# Shaping a nanobody against an HTH cro/C1-type domain protein

The target, an HTH cro/C1-type domain-containing protein from Eubacteriales: METITTGKRLKALREDRGLSQSQLAKKADINSRVLQTYEQDDRDIAGAKLKTLLKVCVALECRLEDIVTDDETLALIAAYNRR

The starting nanobody: DVQLVESGGGLVQPGGSLRLSCAYSGSISNNYLMDWYRQAPGKERELVAGILTLEDLKADSTNYADSVKGRFTISRDSAKNTVYLQMNSLKPEDTAVYYCNALVVRNGLTYDYWGQGTQVTVSS

Here is the predicted structure of the unmutated complex.
Amino acid sequence: METITTGKRLKALREDRGLSQSQLAKKADINSRVLQTYEQDDRDIAGAKLKTLLKVCVALECRLEDIVTDDETLALIAAYNRR
Amino acid sequence: DVQLVESGGGLVQPGGSLRLSCAYSGSISNNYLMDWYRQAPGKERELVAGILTLEDLKADSTNYADSVKGRFTISRDSAKNTVYLQMNSLKPEDTAVYYCNALVVRNGLTYDYWGQGTQVTVSS
Repeated sequence: METITTGKRLKALREDRGLSQSQLAKKADINSRVLQTYEQDDRDIAGAKLKTLLKVCVALECRLEDIVTDDETLALIAAYNRR
Repeated sequence: DVQLVESGGGLVQPGGSLRLSCAYSGSISNNYLMDWYRQAPGKERELVAGILTLEDLKADSTNYADSVKGRFTISRDSAKNTVYLQMNSLKPEDTAVYYCNALVVRNGLTYDYWGQGTQVTVSS
């Protein structure tokens, strides 16, 4: 089984919502070329500015933990969510 | 594949102390959140205390509900696979079933485990 990446999670969510890359970029108010770099795993969206990551999550109607793959970050998100 | 067993509950007078234990079995990563929740009759389950362990974190991160701050202390003993809740200055309002919860993160996925609970009764 392939290692799950942030790019793969992002693509799967976008496709599940029926959005093209340009449609998601417009909905999230981010640059379409930048979105492509995230989906291709050229850049990790988990390392983007918090606002950028949150705008994408809002546009996809998803949670941070649906995109982020780093185990320590996921544990931090879980702790944050439970406060 | 992870099992949690709570112990240490019982009947105690107001002002007394109890220490709850949550023993866990199975494989647990170095990235987990262990929480104590409680549920009194007719109320929703509420978070009491939590301890966050990360591979890169030099010390565990703890948090407490406002209602128990200064009275309860969460700690862990990784050699014994156990998390503790030291409960001091107990009040009748602390009467509840206490549950241990583990949120374990492994390979980009989160897993949520619950114990069966232990009764704490604070009464004269």

Residues are numbered sequentially along each chain, not by an antibody scheme. All structures here are computed, and every outcome is inferred from them rather than measured.

The nanobody lies mainly along the target's last helix. Target D71 and E72 form an acidic end, L74, A75, L76, A78 and A79 a nonpolar middle, and R82 and R83 a basic end. All three binder CDR loops take part, with help from the framework. Each mutant is made from the best design so far, called the template, and compared with it.

## L52G and E55K

Should L52G and E55K be adopted, the target is predicted to be held more weakly. In CDR2, L52 covers target A75 and A79, while E55 bonds through the backbone to the like-charged target E72. The mutant has no reliable pose. Glycine removes a nonpolar side chain and may loosen the loop, but the swaps cannot be judged separately. The template stays.

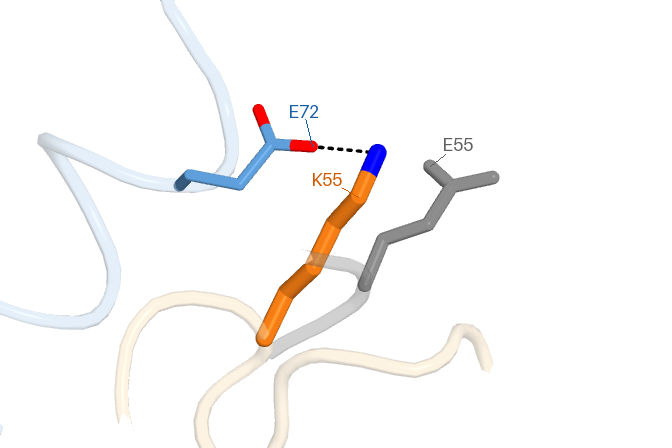
E55K beside target E72, with the old side chain gray, the new one orange and the target's residues blue. Here and below, any dashes link polar atoms that lie close in one sampled model; the discussion ignores those that don't recur across predictions.

## D35Q and V105E

Modeling suggests that, upon D35Q and V105E, the binder loses affinity. D35 in CDR1 forms a salt bridge with target R82, and V105 in CDR3 rests on target D71, L74 and A75. No dependable pose emerges. Losing a charge pair and putting an acid near target D71 could each be costly, and neither swap is kept.

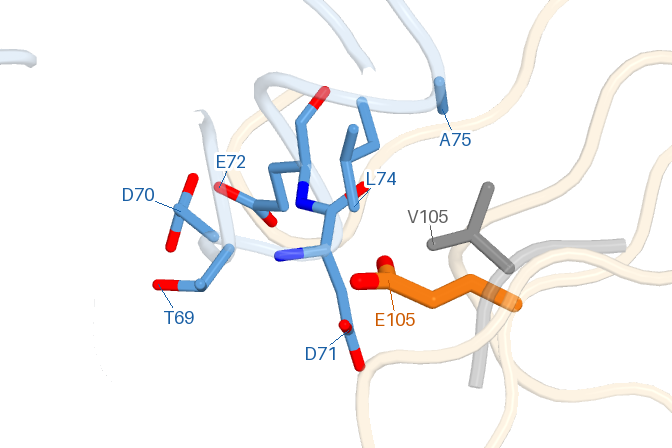
V105E, laid onto the template's pose, near target D71, L74 and A75.

## T110Y

The swap T110Y makes the predicted hold far tighter. In CDR3, threonine only grazes target L74. Tyrosine lies against target E65, L74 and A78 and hydrogen-bonds to the L74 backbone, so it probably helps by combining a broad ring with a polar tip. Elsewhere, framework S61 gains hydrogen bonds to target R83, and binder L103 leaves target A78. This mutant becomes the template.

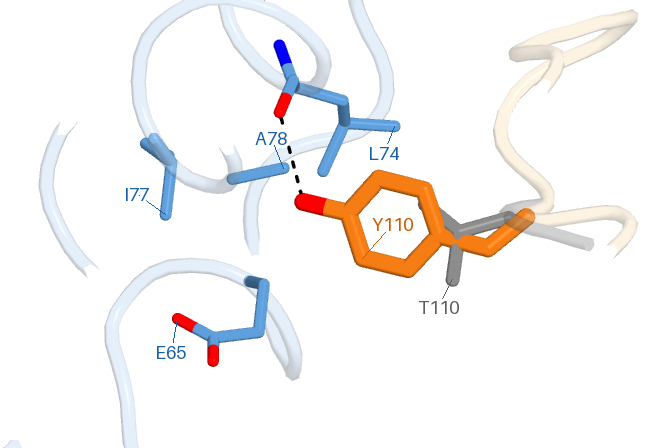
T110Y with target E65, L74, I77 and A78.

## G108N

With G108N applied, binding is expected to be reduced. G108 in CDR3 makes backbone hydrogen bonds to target R9 and D71. Asparagine keeps these, adds another to R9 and touches target T69, so the contacts do not explain the loss. The loop may need a backbone shape that glycine adopts more easily. Glycine stays.

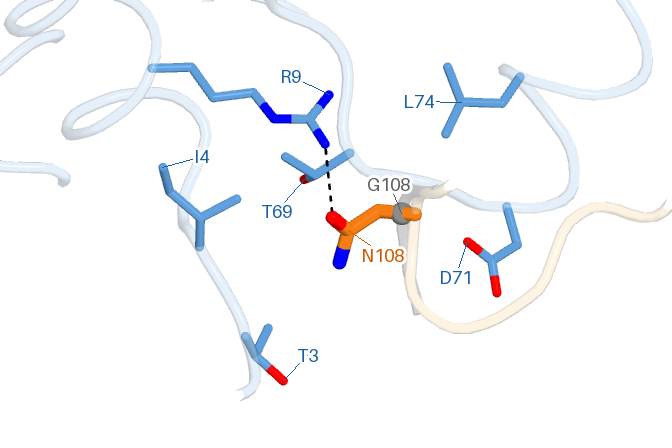
G108N near target R9, T69 and D71.

## E55K and L109Y

Should E55K and L109Y be adopted, the model holds the target more tightly. K55 only brushes target E72, giving up the backbone bond but ending the like-charge pairing. In CDR3, L109 scarcely reaches target R9 and L74, whereas Y109 settles against target I4. Either charge relief or the new nonpolar contact could help, and both swaps enter the template. Lysine 55 is evidently tolerable, which casts suspicion on L52G in the first mutant.

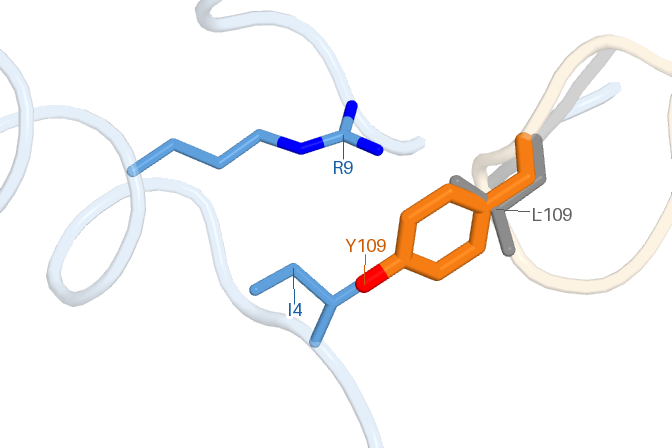
L109Y with target I4 and R9.

## V105I and Y110L

Modeling suggests that V105I with Y110L costs affinity. I105 touches the same target residues as valine: D71, L74 and A75. L110 retains target L74 but loses E65, A78 and the hydrogen bond. That shrunken footprint is the likelier cause, although the extra bulk at 105 may contribute. The template is unchanged.

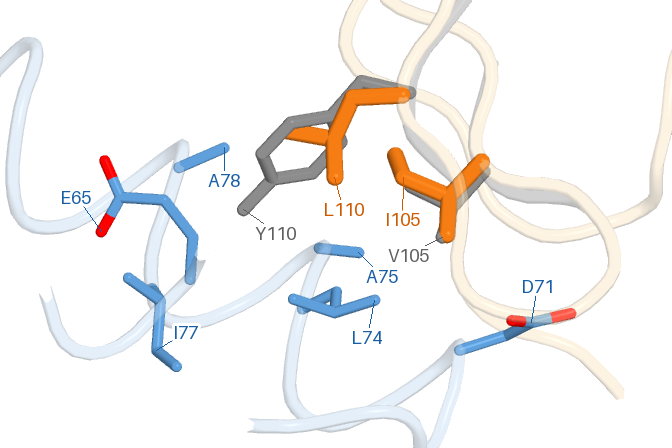
V105I and Y110L near target E65, D71, L74, A75 and A78.

## L33M and Y109R

The change is L33M with Y109R, and the predicted hold is looser. In CDR1, methionine covers target A78, A79 and R82 just as leucine does. R109 gives up target I4 and only skims target R9, D71 and L74. Losing the ring's contact, and bringing a positive charge near R9, may explain the result. Both swaps are dropped.

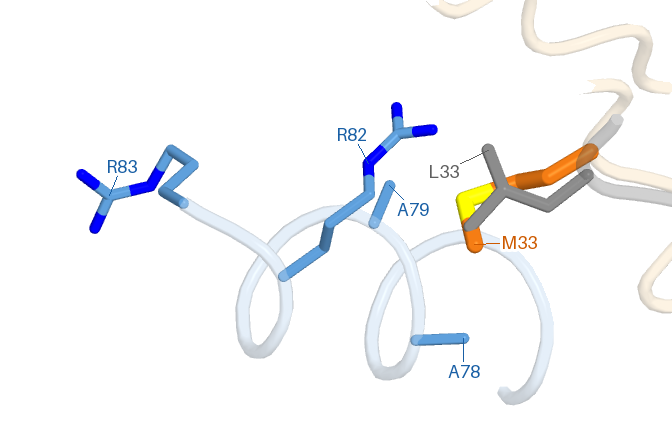
L33M with target A78, A79, R82 and R83.

## D56S and V104D

With D56S and V104D applied, binding is predicted to be enhanced. D56 in CDR2 presses its negative charge close to target E72. Serine keeps the backbone bond and adds another hydrogen bond to E72, plausibly turning repulsion into attraction. Position 104 in CDR3 makes no lasting target contact as either residue, though an indirect effect remains possible. Both swaps join the template.

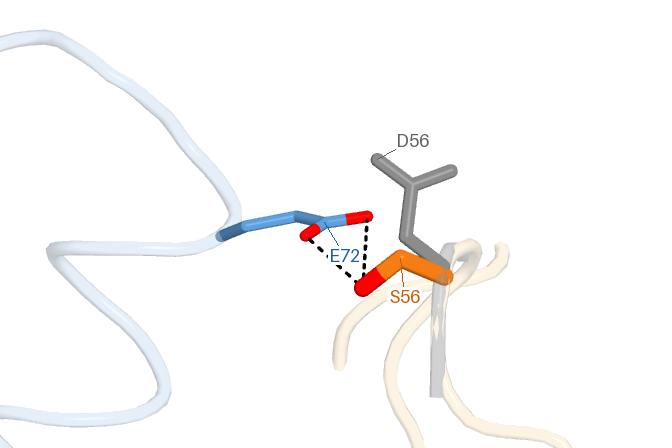
D56S beside target E72.

## N31V and L103V

Should N31V and L103V be adopted, a weaker hold is expected. N31 in CDR1 lies against target D71 and E72, but V31 has no steady partner. In CDR3, the shorter V103 hardly reaches target R82, on which leucine rests. Binder Y32 picks up target D71, E72 and A75 while binder L33 loses A75, a trade that apparently fails to compensate. The template stands.

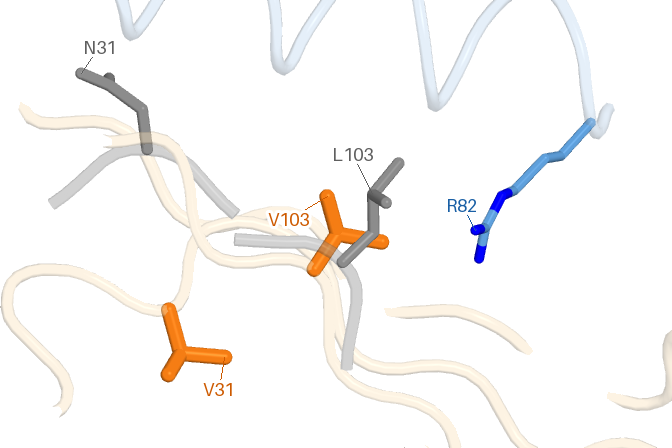
N31V and L103V with target R82, the old binder laid onto the new pose.

## L103Q and N107G

In the model, L103Q and N107G together lower affinity. Q103 leaves target R82 and just grazes target A78, while G107 in CDR3 preserves the backbone bond to target D71. Binder D35 gains contact with R82, framework N63 shifts there from target R83, and binder L33 loses target A75. A polar residue at 103 may unsettle this region, or glycine may slacken the loop. Neither is retained.

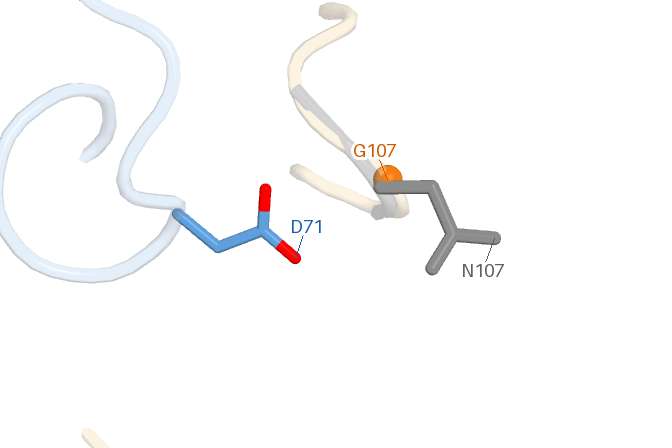
N107G beside target D71.

## L33F and L103R

Swapping in L33F and L103R loosens the predicted hold. F33 keeps leucine's target partners, A75, A78, A79 and R82, but R103 abandons R82 and scarcely meets A78. Binder L52 also loses target A75 and A79, and binder N63 its hydrogen bond to target R83. The larger ring may crowd L52, and the two arginines may repel each other. Both leucines stay.

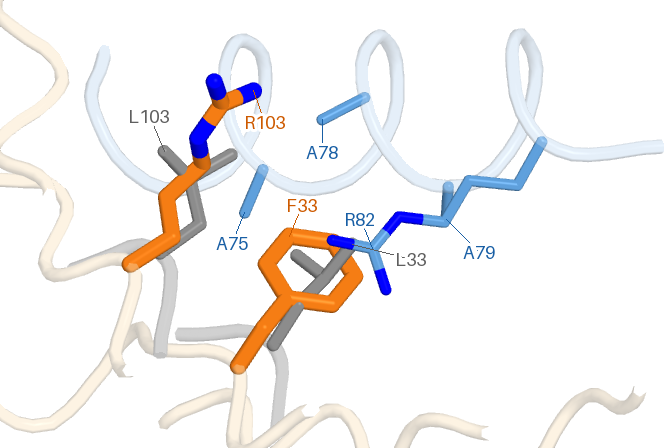
L33F and L103R with target A75, A78, A79 and R82.

## Y110K

With Y110K applied, computed binding is greatly reduced. Lysine might seem a good partner for target E65, yet it makes only glancing contact there. Tyrosine's packing on target L74 and A78 and its hydrogen bond vanish, and binder L33 loses target A75. This single swap suggests that coverage matters more here than opposite charge. Tyrosine stays.

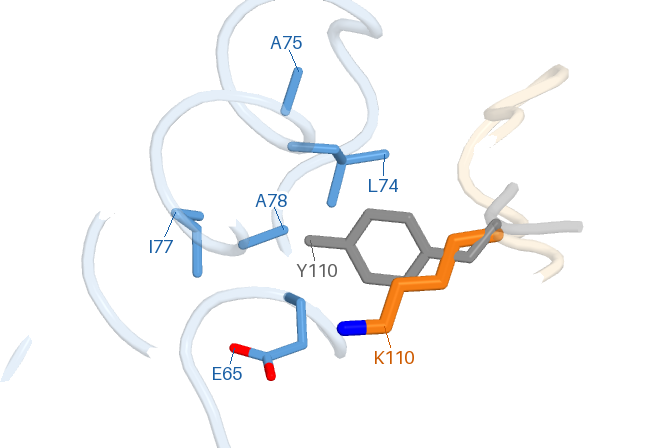
Y110K near target E65, L74 and A78.

## L103F and V105H

Should L103F and V105H be adopted, the target is predicted to be held far more weakly. L103 rests on target R82 and V105 on target D71, L74 and A75. With rings at both positions, no trustworthy pose is found. There may be too little room against the helix, though the swap responsible is unknown. The template is kept.

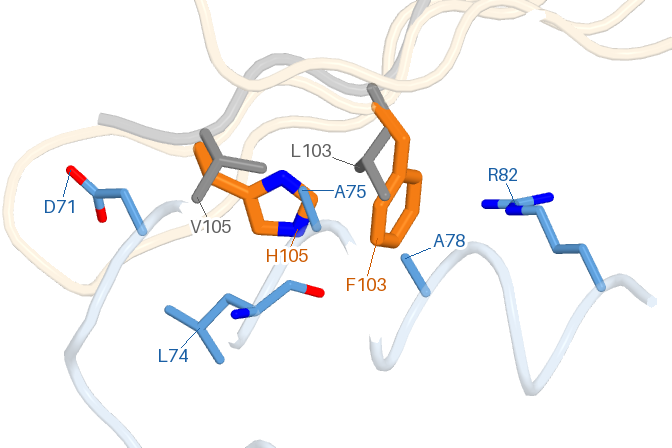
V105H and L103F near target D71, L74, A75, A78 and R82.

## L103Y and G108W

Modeling suggests that, upon L103Y and G108W, the binder loses much affinity. Y103 touches target A78 as well as R82. W108 reaches target T3, I4 and T69 and keeps the backbone bond to D71, but not that to R9. Binder Y109 loses target I4, perhaps displaced by tryptophan. Framework Y37 and L47 gain contacts with target R82 and R83, respectively, yet the added contacts apparently cannot offset the disturbed loop. The mutant is set aside.

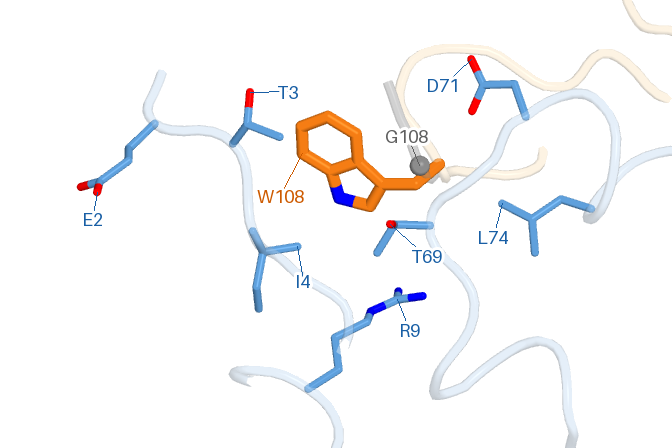
G108W among target T3, I4, R9, T69 and D71.

## G108K and Y109E

The change is G108K with Y109E, and the modeled hold is looser. K108 retains the backbone bonds to target R9 and D71, touches target T69 and bonds to the backbone of target I4. E109 exchanges the ring's packing on I4 for a salt bridge with R9. Such exposed polar links may be worth less than the glycine and ring they replace. The template remains.

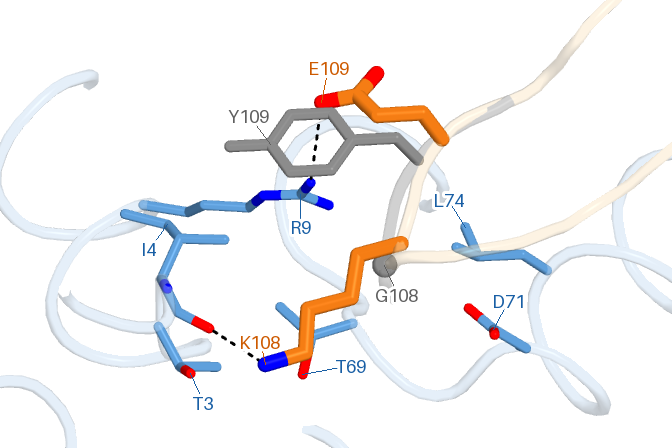
G108K and Y109E near target I4, R9, T69 and D71.

## V105R

With V105R applied, predicted binding falls sharply. Valine's seat on target D71, L74 and A75 gives way to no reliable pose, although arginine could in principle pair with D71. Since glutamate and histidine here also appear in mutants without a clear pose, the site probably needs a compact nonpolar residue. Valine stays.

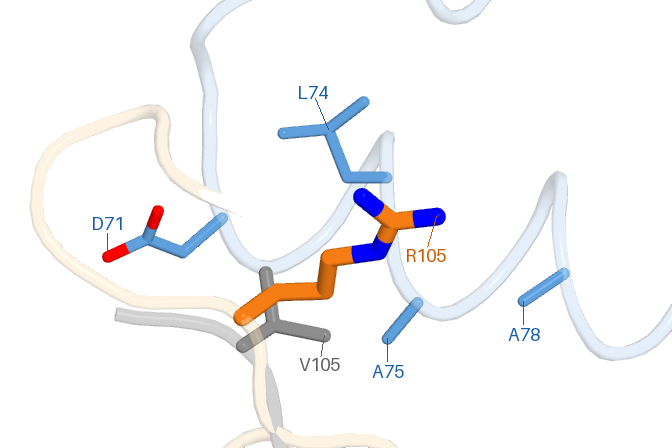
V105R near target D71, L74, A75 and A78.

## K58P

Should K58P be adopted, the target is expected to be held about equally tightly. Neither residue at this CDR2 position has a steady target contact, and the loop seems to tolerate proline's rigidity. With no clear gain, the template keeps lysine.

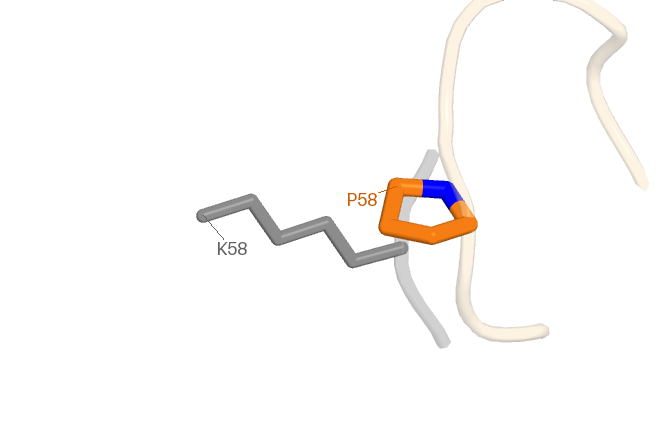
K58P, with no target residue close enough to be drawn.

## K55R and N107D

Modeling suggests that, upon K55R and N107D, the binder roughly retains its affinity. K55, which in the current template has a backbone bond to target E72, passes that bond on to arginine. D107 likewise keeps the backbone bond to target D71, despite their like charges. Backbone contacts may make both positions forgiving, unless opposing effects cancel. The template does not change.

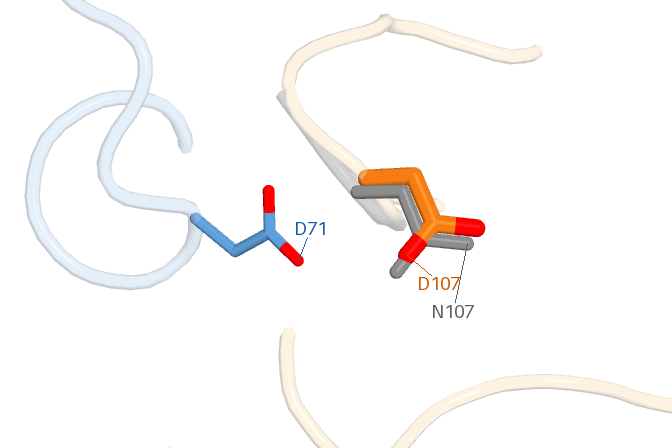
N107D beside target D71.

## D35Q and Y110K

Combining D35Q with Y110K makes the predicted hold far looser. The swaps remove the charge that pairs with target R82 and the ring that covers target E65, L74 and A78, leaving no dependable pose. Y110K alone is already very costly but still yields a pose, hinting that D35 helps position the binder. Neither swap is kept.

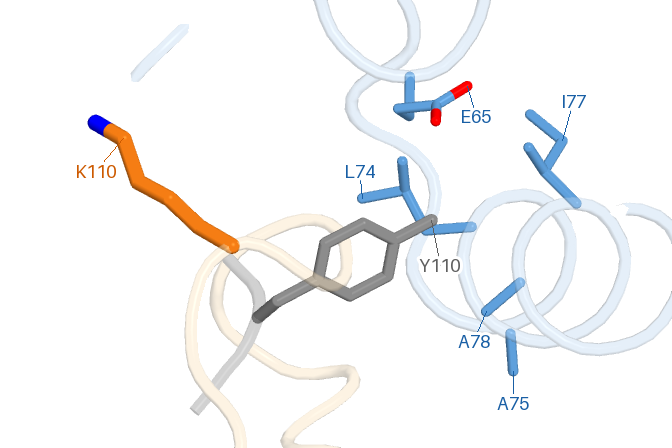
Y110K, laid onto the template's pose, near target E65, L74 and A78.

## What the target favors

The best design carries E55K, D56S, V104D, L109Y and T110Y. It has a confidently modeled interface and is predicted to bind far better than the start.

Its sequence: DVQLVESGGGLVQPGGSLRLSCAYSGSISNNYLMDWYRQAPGKERELVAGILTLKSLKADSTNYADSVKGRFTISRDSAKNTVYLQMNSLKPEDTAVYYCNALDVRNGYYYDYWGQGTQVTVSS

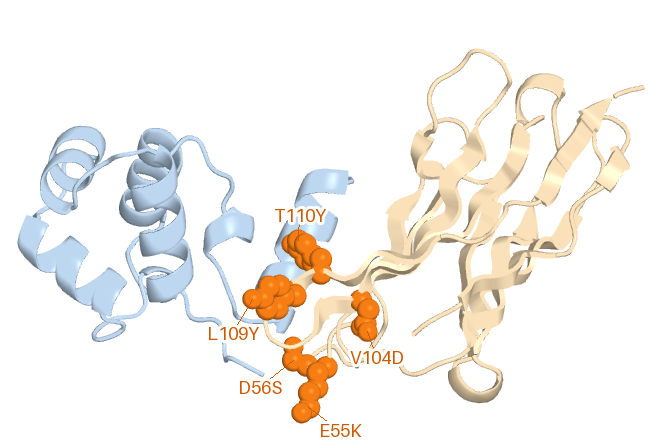
The final complex, with the target pale blue, the binder pale orange and side chains that differ from the start as orange spheres.

The predictions most clearly favor three binder residues, each tested by a single swap: tyrosine at 110 to span target E65, L74 and A78, compact valine at 105 against target D71, L74 and A75, and glycine at 108, whose backbone meets target R9 and D71.

Paired swaps give less certain support to the rest. The models prefer leucines at binder 33, 52 and 103 along the helix, tyrosine at 109 against target I4, asparagine at 31 by the acidic end, and aspartate at 35 opposite target R82. Beside target E72, they favor a basic residue at 55 and a small neutral hydrogen-bonding one at 56.

They disfavor charged or bulky residues at binder 103 and 105, added side chains at 108, acids facing target E72, and trading the rings at 109 and 110 for charges. Extra contacts alone do not ensure a better prediction, as the mutants at 108 show.